# Fitting a helical minibinder to a bacterial histidine kinase

This site on a bacterial histidine kinase poses a mixed chemical problem. Acidic and basic side chains lie among small alanines and larger nonpolar groups, so a binder must match both charge and shape.

Target sequence: MTDQLDARILDDVADALIYSDRAGTIARWNRASTALFGFSAAEALGQNLDLIIPEHLRAAHWKGFEAALATGAMKLAGRPTLTRALHQSGRKLYIEMTFALVRDGGGAVVGSVAMARDVTERVERERAARLAQNS

Starting binder, 78 residues: MSKLEKAQLKLKDLQERFKANPDMDLDVSFNEKRTIRKEIVALEKADPNSPEIKALQKSLDKFLIIVKKHGEEKRAAQ

All structures and outcomes here are computed, with each effect judged from a modelled interface rather than measured. Each variant carries two replacements in the binder and is compared with the running best, initially the starting design.

## 1. R34V and K68G

Is this pair expected to favour binding?

Prediction: No, it is strongly unfavourable. Binder Arg34, on helix 2, hydrogen-bonds to the target's Ala23 backbone, rests against Trp62 and pairs with Glu66. Binder Lys68, on helix 3, meets target Ala67. Valine and glycine lack their reach and charge, perhaps explaining why no reliable pose emerges.

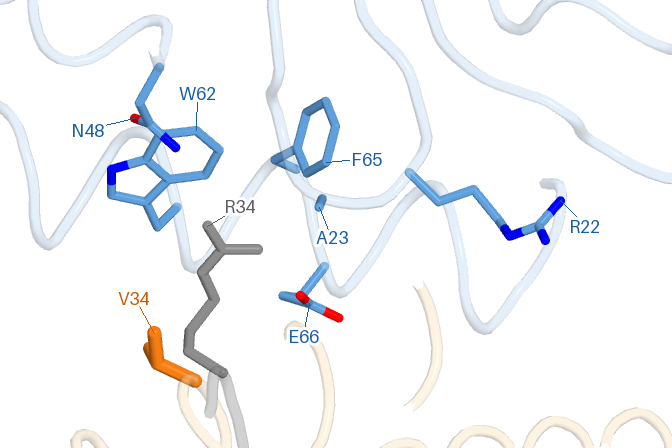
R34V on the earlier pose near target Ala23, Trp62 and Glu66, with the old side chain gray, the new orange and target residues blue. Dashes in these pictures mark polar contacts in a single prediction; some don't hold up in repeat predictions, and the text doesn't count them.

## 2. F30Y and V41T

True or false: this variant is predicted to bind less tightly than the running best.

Prediction: True, far less tightly. On binder helix 2, Phe30 lies against target Trp62, Lys63 and Glu66, while Val41 covers target Arg22 and Ala23. Both replacements add hydroxyls, which may be costly to bury, and the binder's placement becomes uncertain.

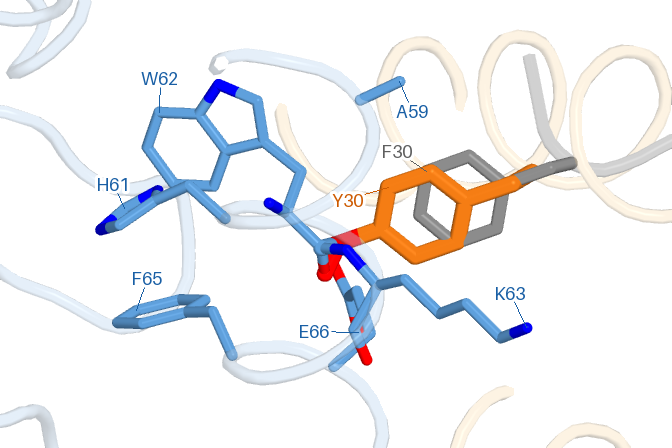
F30Y beside target Trp62, Lys63 and Glu66.

## 3. V41K and L64V

What is the predicted consequence for target engagement?

Prediction: Probably much weaker engagement. No dependable pose forms. V41K may bring repulsion from target Arg22, while shortening binder Leu64 could loosen helix 3 from target Glu66 and Ala70.

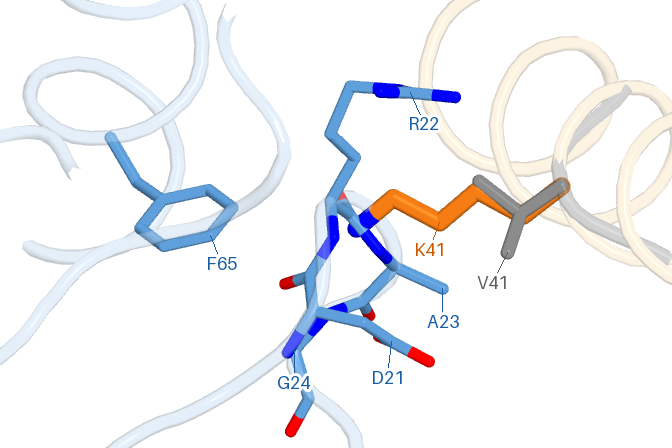
V41K on the earlier pose, near target Arg22 and Ala23.

## 4. L26E and K33R

Are these favourable replacements in the model?

Prediction: Yes, and this variant becomes the running best. Neither original helix 2 residue keeps contact with the target, nor does the new Glu26. Binder Arg33, however, lies against target Glu66 and forms a salt bridge, plausibly helped by its broad charged group.

Binder Arg34 trades target Ala23 and Glu66 for a salt bridge with target Asp50, and binder Lys68 gains target Ala70 and Thr71. Neither replacement can be credited alone.

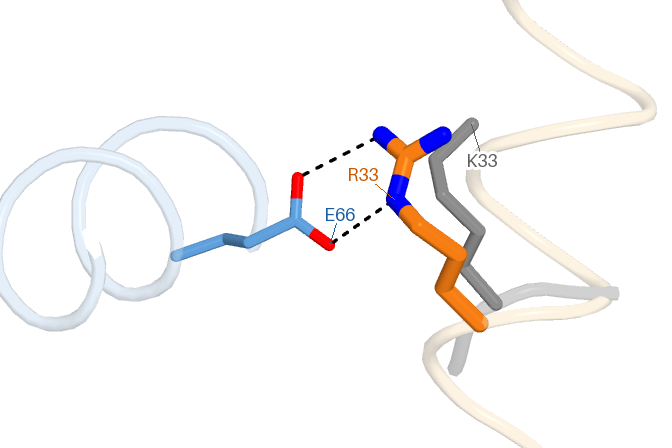
K33R beside target Glu66.

## 5. R34V and V41Y

True or false: these replacements loosen predicted binding.

Prediction: True, by a wide margin. Valine cannot reproduce binder Arg34's salt bridge to target Asp50 and may fall short of target Trp62. Tyrosine may crowd the target's Arg22–Ala23 loop, though there is no trustworthy pose to confirm this.

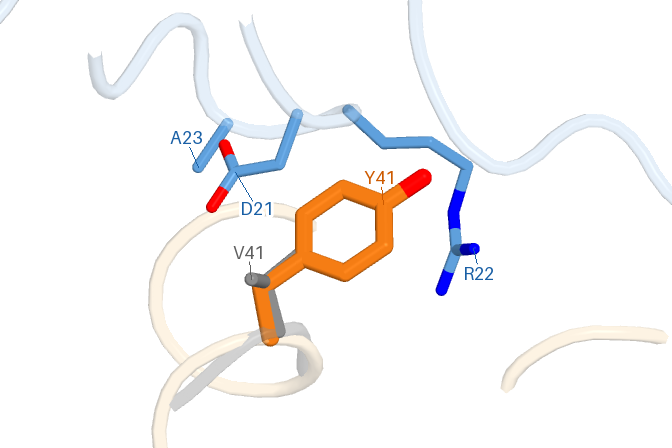
V41Y on the earlier pose, near target Asp21, Arg22 and Ala23.

## 6. D27W and R34S

How is engagement expected to change?

Prediction: It probably weakens greatly. On binder helix 2, Asp27 pairs with target Lys63, and Arg34 with target Asp50. Neutral replacements can form neither salt bridge, which may be why the model finds no convincing arrangement.

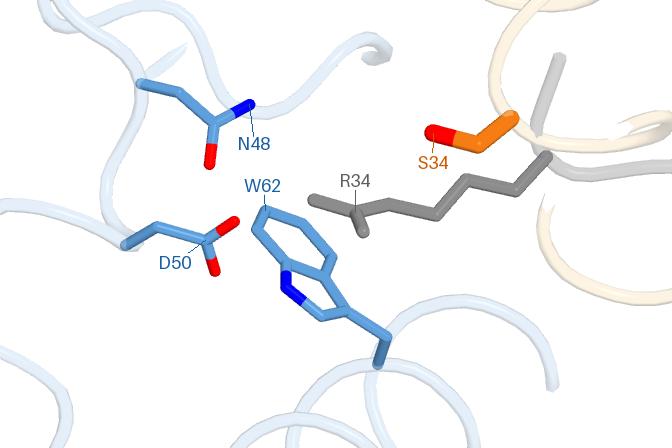
R34S near target Asn48, Asp50 and Trp62.

## 7. F30Y and I65H

Does this pair favour modelled binding?

Prediction: No, it is highly unfavourable. Binder Phe30 sits against target Trp62, Lys63 and Glu66, whereas Ile65, on binder helix 3, only grazes target Ala70. Added polarity may suit these spots poorly, but the pose is too uncertain to tell.

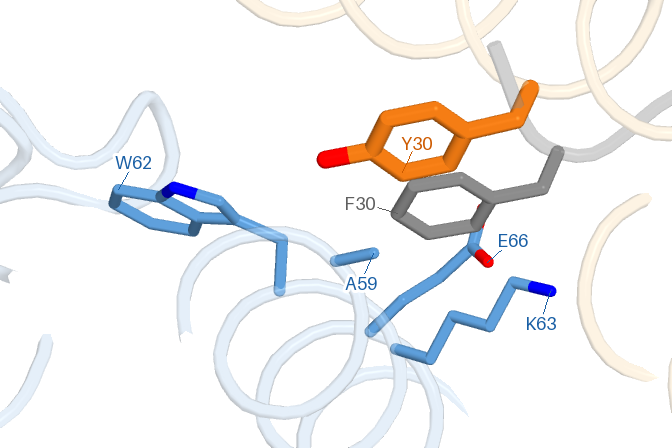
F30Y near target Trp62, Lys63 and Glu66.

## 8. F30W and K38W

True or false: computed binding is weaker with these two tryptophans.

Prediction: True, much weaker. Binder Phe30 already fits against the target helix, and Lys38, on binder helix 2, touches target Ala23. The larger rings may not fit, and no reliable complex emerges.

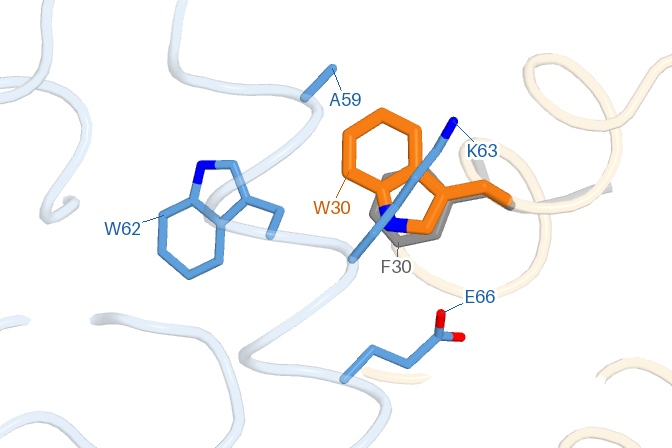
F30W near target Trp62, Lys63 and Glu66.

## 9. R33A and K45Y

What do you predict for target engagement?

Prediction: Probably much stronger engagement, making this the running best, with Glu26 retained. On helix 2, binder Tyr45 hydrogen-bonds to target Asp21, replacing lysine's salt bridge, while binder Ala33 gives up target Glu66.

Binder Glu26 now pairs with target Lys63, and binder Phe30 exchanges target Trp62 for Ala67. Binder Arg34 loses target Asp50, and binder Lys68 loses target Ala70. The stiffer tyrosine and smaller alanine may let the helix settle better, but their contributions cannot be separated.

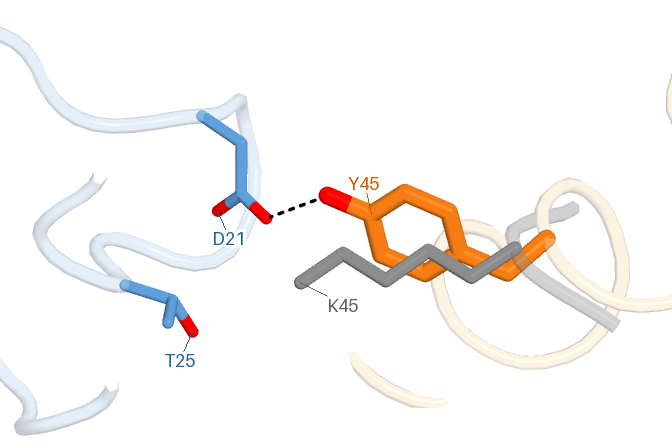
K45Y beside target Asp21 and Thr25.

## 10. R34L and D61Q

Is this change predicted to be favourable?

Prediction: No, it is very unfavourable. In the running best, binder Arg34 again hydrogen-bonds to the target's Ala23 backbone and lies along Trp62 and Glu66. Asp61, on binder helix 3, touches target Ala70. Leucine's side chain cannot donate that hydrogen bond, one possible reason the pose becomes unreliable.

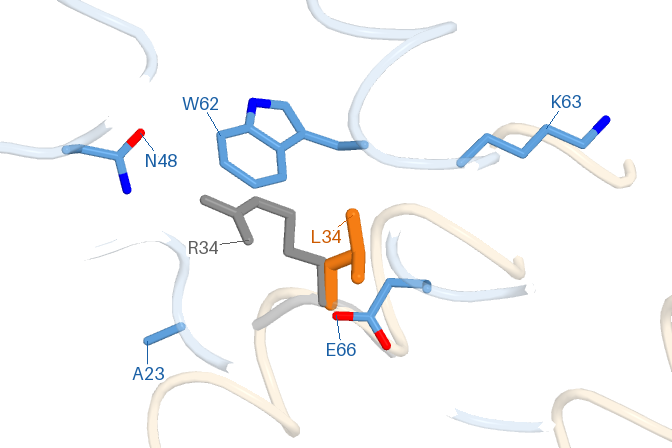
R34L on the earlier pose, near target Ala23, Trp62 and Glu66.

## 11. F30Y and K68A

True or false: this variant is expected to hold the target less tightly.

Prediction: True, it binds less tightly. Binder Tyr30 keeps phenylalanine's contacts with target Lys63 and Glu66 but loses Ala67, which the shortened binder residue 68 also leaves. Binder Asp27 loses its salt bridge to target Lys63. Uncovering target Ala67 may contribute to the decline.

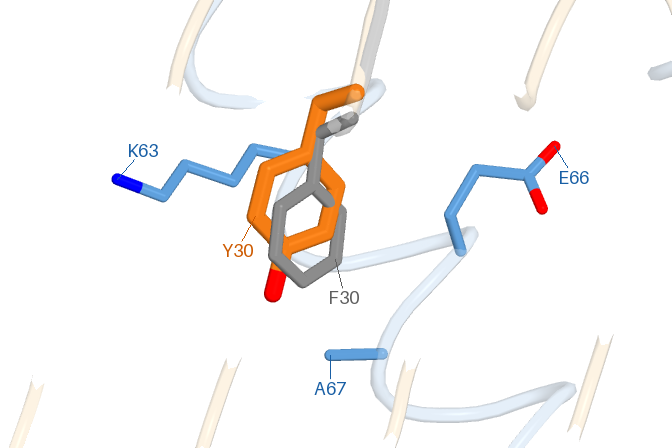
F30Y beside target Lys63, Glu66 and Ala67.

## 12. E26D and R37L

What happens to modelled engagement?

Prediction: It probably falls sharply. Binder Arg37, on helix 2, pairs with target Glu66 and lies against target Leu69 and the like-charged Arg22. Leucine removes any repulsion but also the salt bridge, while the shorter binder Asp26 may struggle to reach target Lys63. The binder cannot be placed with confidence.

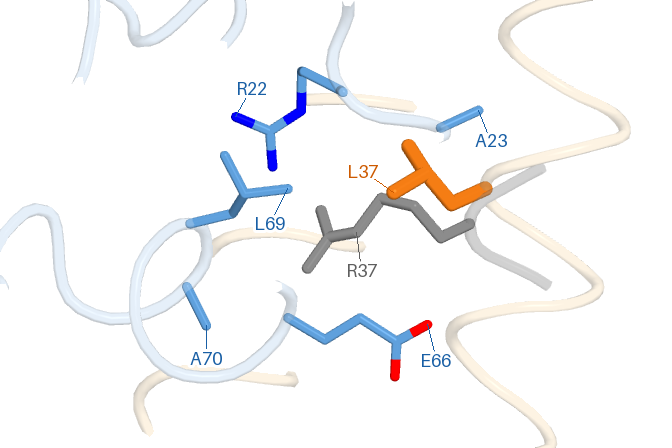
R37L near target Arg22, Glu66 and Leu69.

## 13. E26H and F30Y

Would you expect these replacements to help binding?

Prediction: No, they are unfavourable. Binder His26 loses glutamate's salt bridge and packing with target Lys63, consistent with removing the negative charge. Binder Tyr30 again keeps target Lys63 and Glu66 but misses Ala67. Either loss could matter.

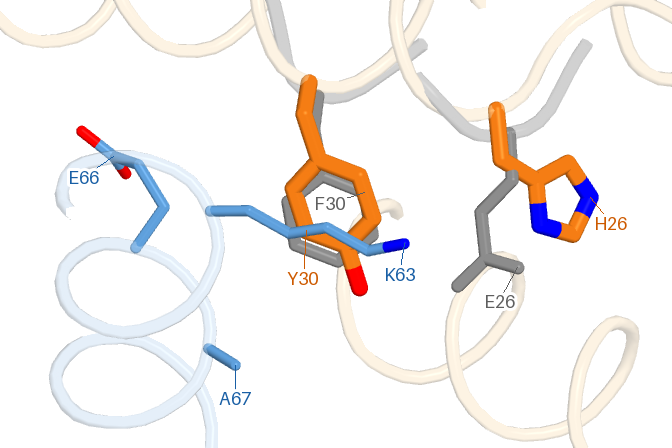
F30Y and E26H near target Lys63, Glu66 and Ala67.

## 14. Q57S and I65W

True or false: this variant has weaker predicted binding.

Prediction: True, far weaker. On helix 3, binder Ser57 preserves glutamine's hydrogen bond to target Arg22. Binder Trp65 only brushes target Ala70 and Thr71, where isoleucine rested against Ala70, and binder Arg37 loses its packing with target Arg22. These modest shifts do not fully explain so large a drop.

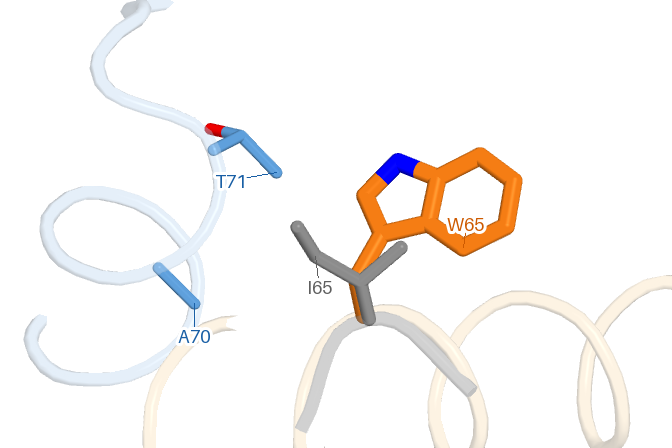
I65W beside target Ala70 and Thr71.

## 15. K38F and V41W

What effect on engagement do you expect?

Prediction: Probably far weaker engagement. Binder Lys38 and Val41 both meet target Ala23, and the valine also touches target Arg22. Two aromatic rings may overcrowd this loop, and no credible pose results.

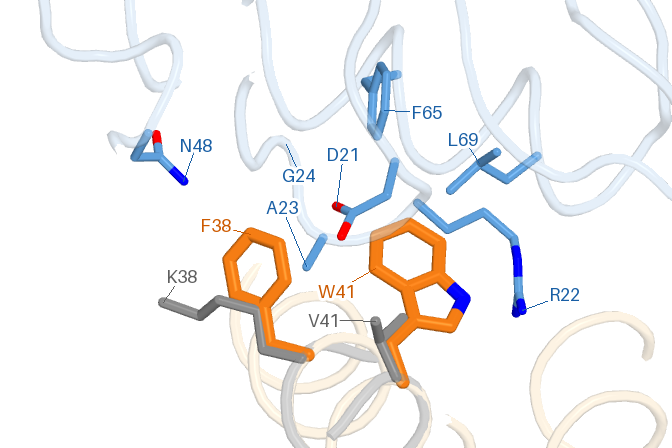
V41W and K38F on the earlier pose, near target Arg22 and Ala23.

## 16. F30L and I65T

Is this pair favourable for computed binding?

Prediction: No, it is strongly unfavourable. The binder adopts a different pose. Its Leu30 only skims target Ala23, whereas phenylalanine covered target Lys63, Glu66 and Ala67. Its residue 65 leaves target Ala70 and grazes target Arg22 and Val109. The smaller side chains may offer too little nonpolar surface to hold the earlier arrangement.

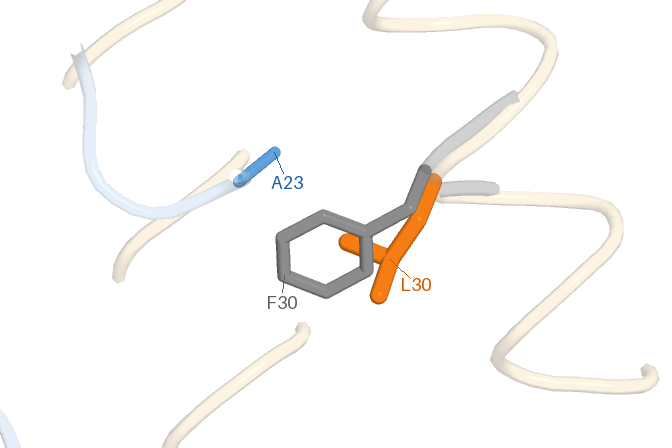
F30L near target Ala23, with the old binder laid onto the new pose.

## 17. F30W and R37V

True or false: modelled binding is looser than in the running best.

Prediction: True, much looser. Tryptophan may be too bulky for binder Phe30's place against target Lys63, Glu66 and Ala67. Valine cannot replace binder Arg37's salt bridge to target Glu66. Without a dependable pose, both explanations remain tentative.

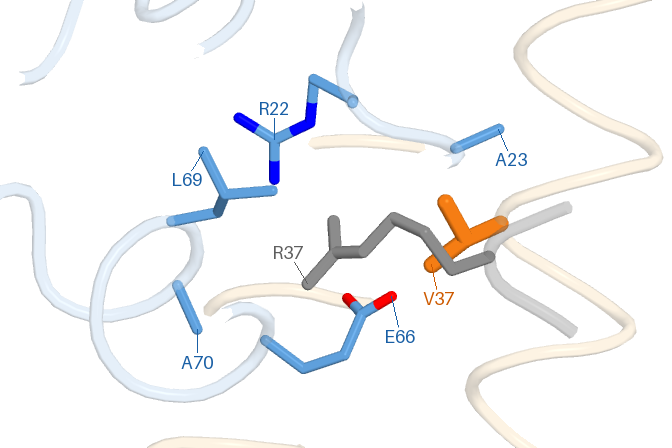
R37V near target Arg22, Glu66 and Leu69.

## What this target wants from a binder

The overall best is variant 9, which differs from the start by L26E, K33A and K45Y. Its interface is confidently modelled, and its predicted binding is far better than the starting design's.

Final sequence: MSKLEKAQLKLKDLQERFKANPDMDEDVSFNEARTIRKEIVALEYADPNSPEIKALQKSLDKFLIIVKKHGEEKRAAQ

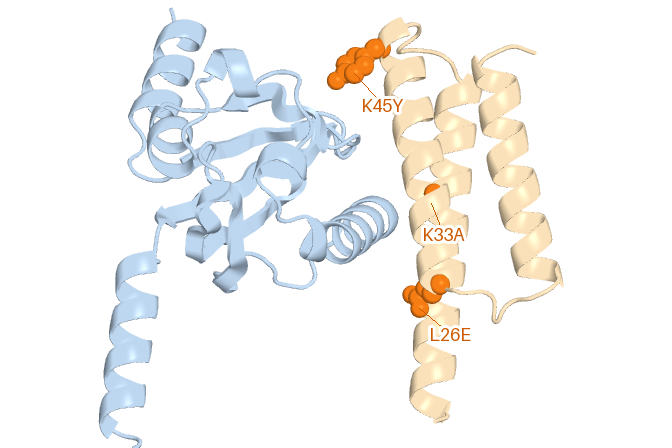
The final complex, with the target pale blue, the binder pale orange and side chains that differ from the start as orange spheres.

Along binder helix 2, the predictions favour acidic Glu26 and Asp27 facing target Lys63, and Phe30 against the target helix. They also favour long, basic side chains at binder positions 34 and 37, where arginines bond to the target's Ala23 backbone and Glu66 respectively.

Further along, binder Lys38 and compact Val41 cover target Ala23, binder Glu44 pairs with target Arg22, and binder Tyr45 hydrogen-bonds to target Asp21. The tyrosine is favoured together with a small binder Ala33. From helix 3, binder Gln57 hydrogen-bonds to target Arg22, binder Asp61, Leu64 and Ile65 surround target Ala70, and binder Lys68 covers target Ala67.

Because replacements come in pairs, each position's preference is an inference. The predictions favour keeping binder Phe30, Arg34 and Arg37, and avoiding bulky rings at binder positions 38, 41 and 65 or polar groups at 41 and 65.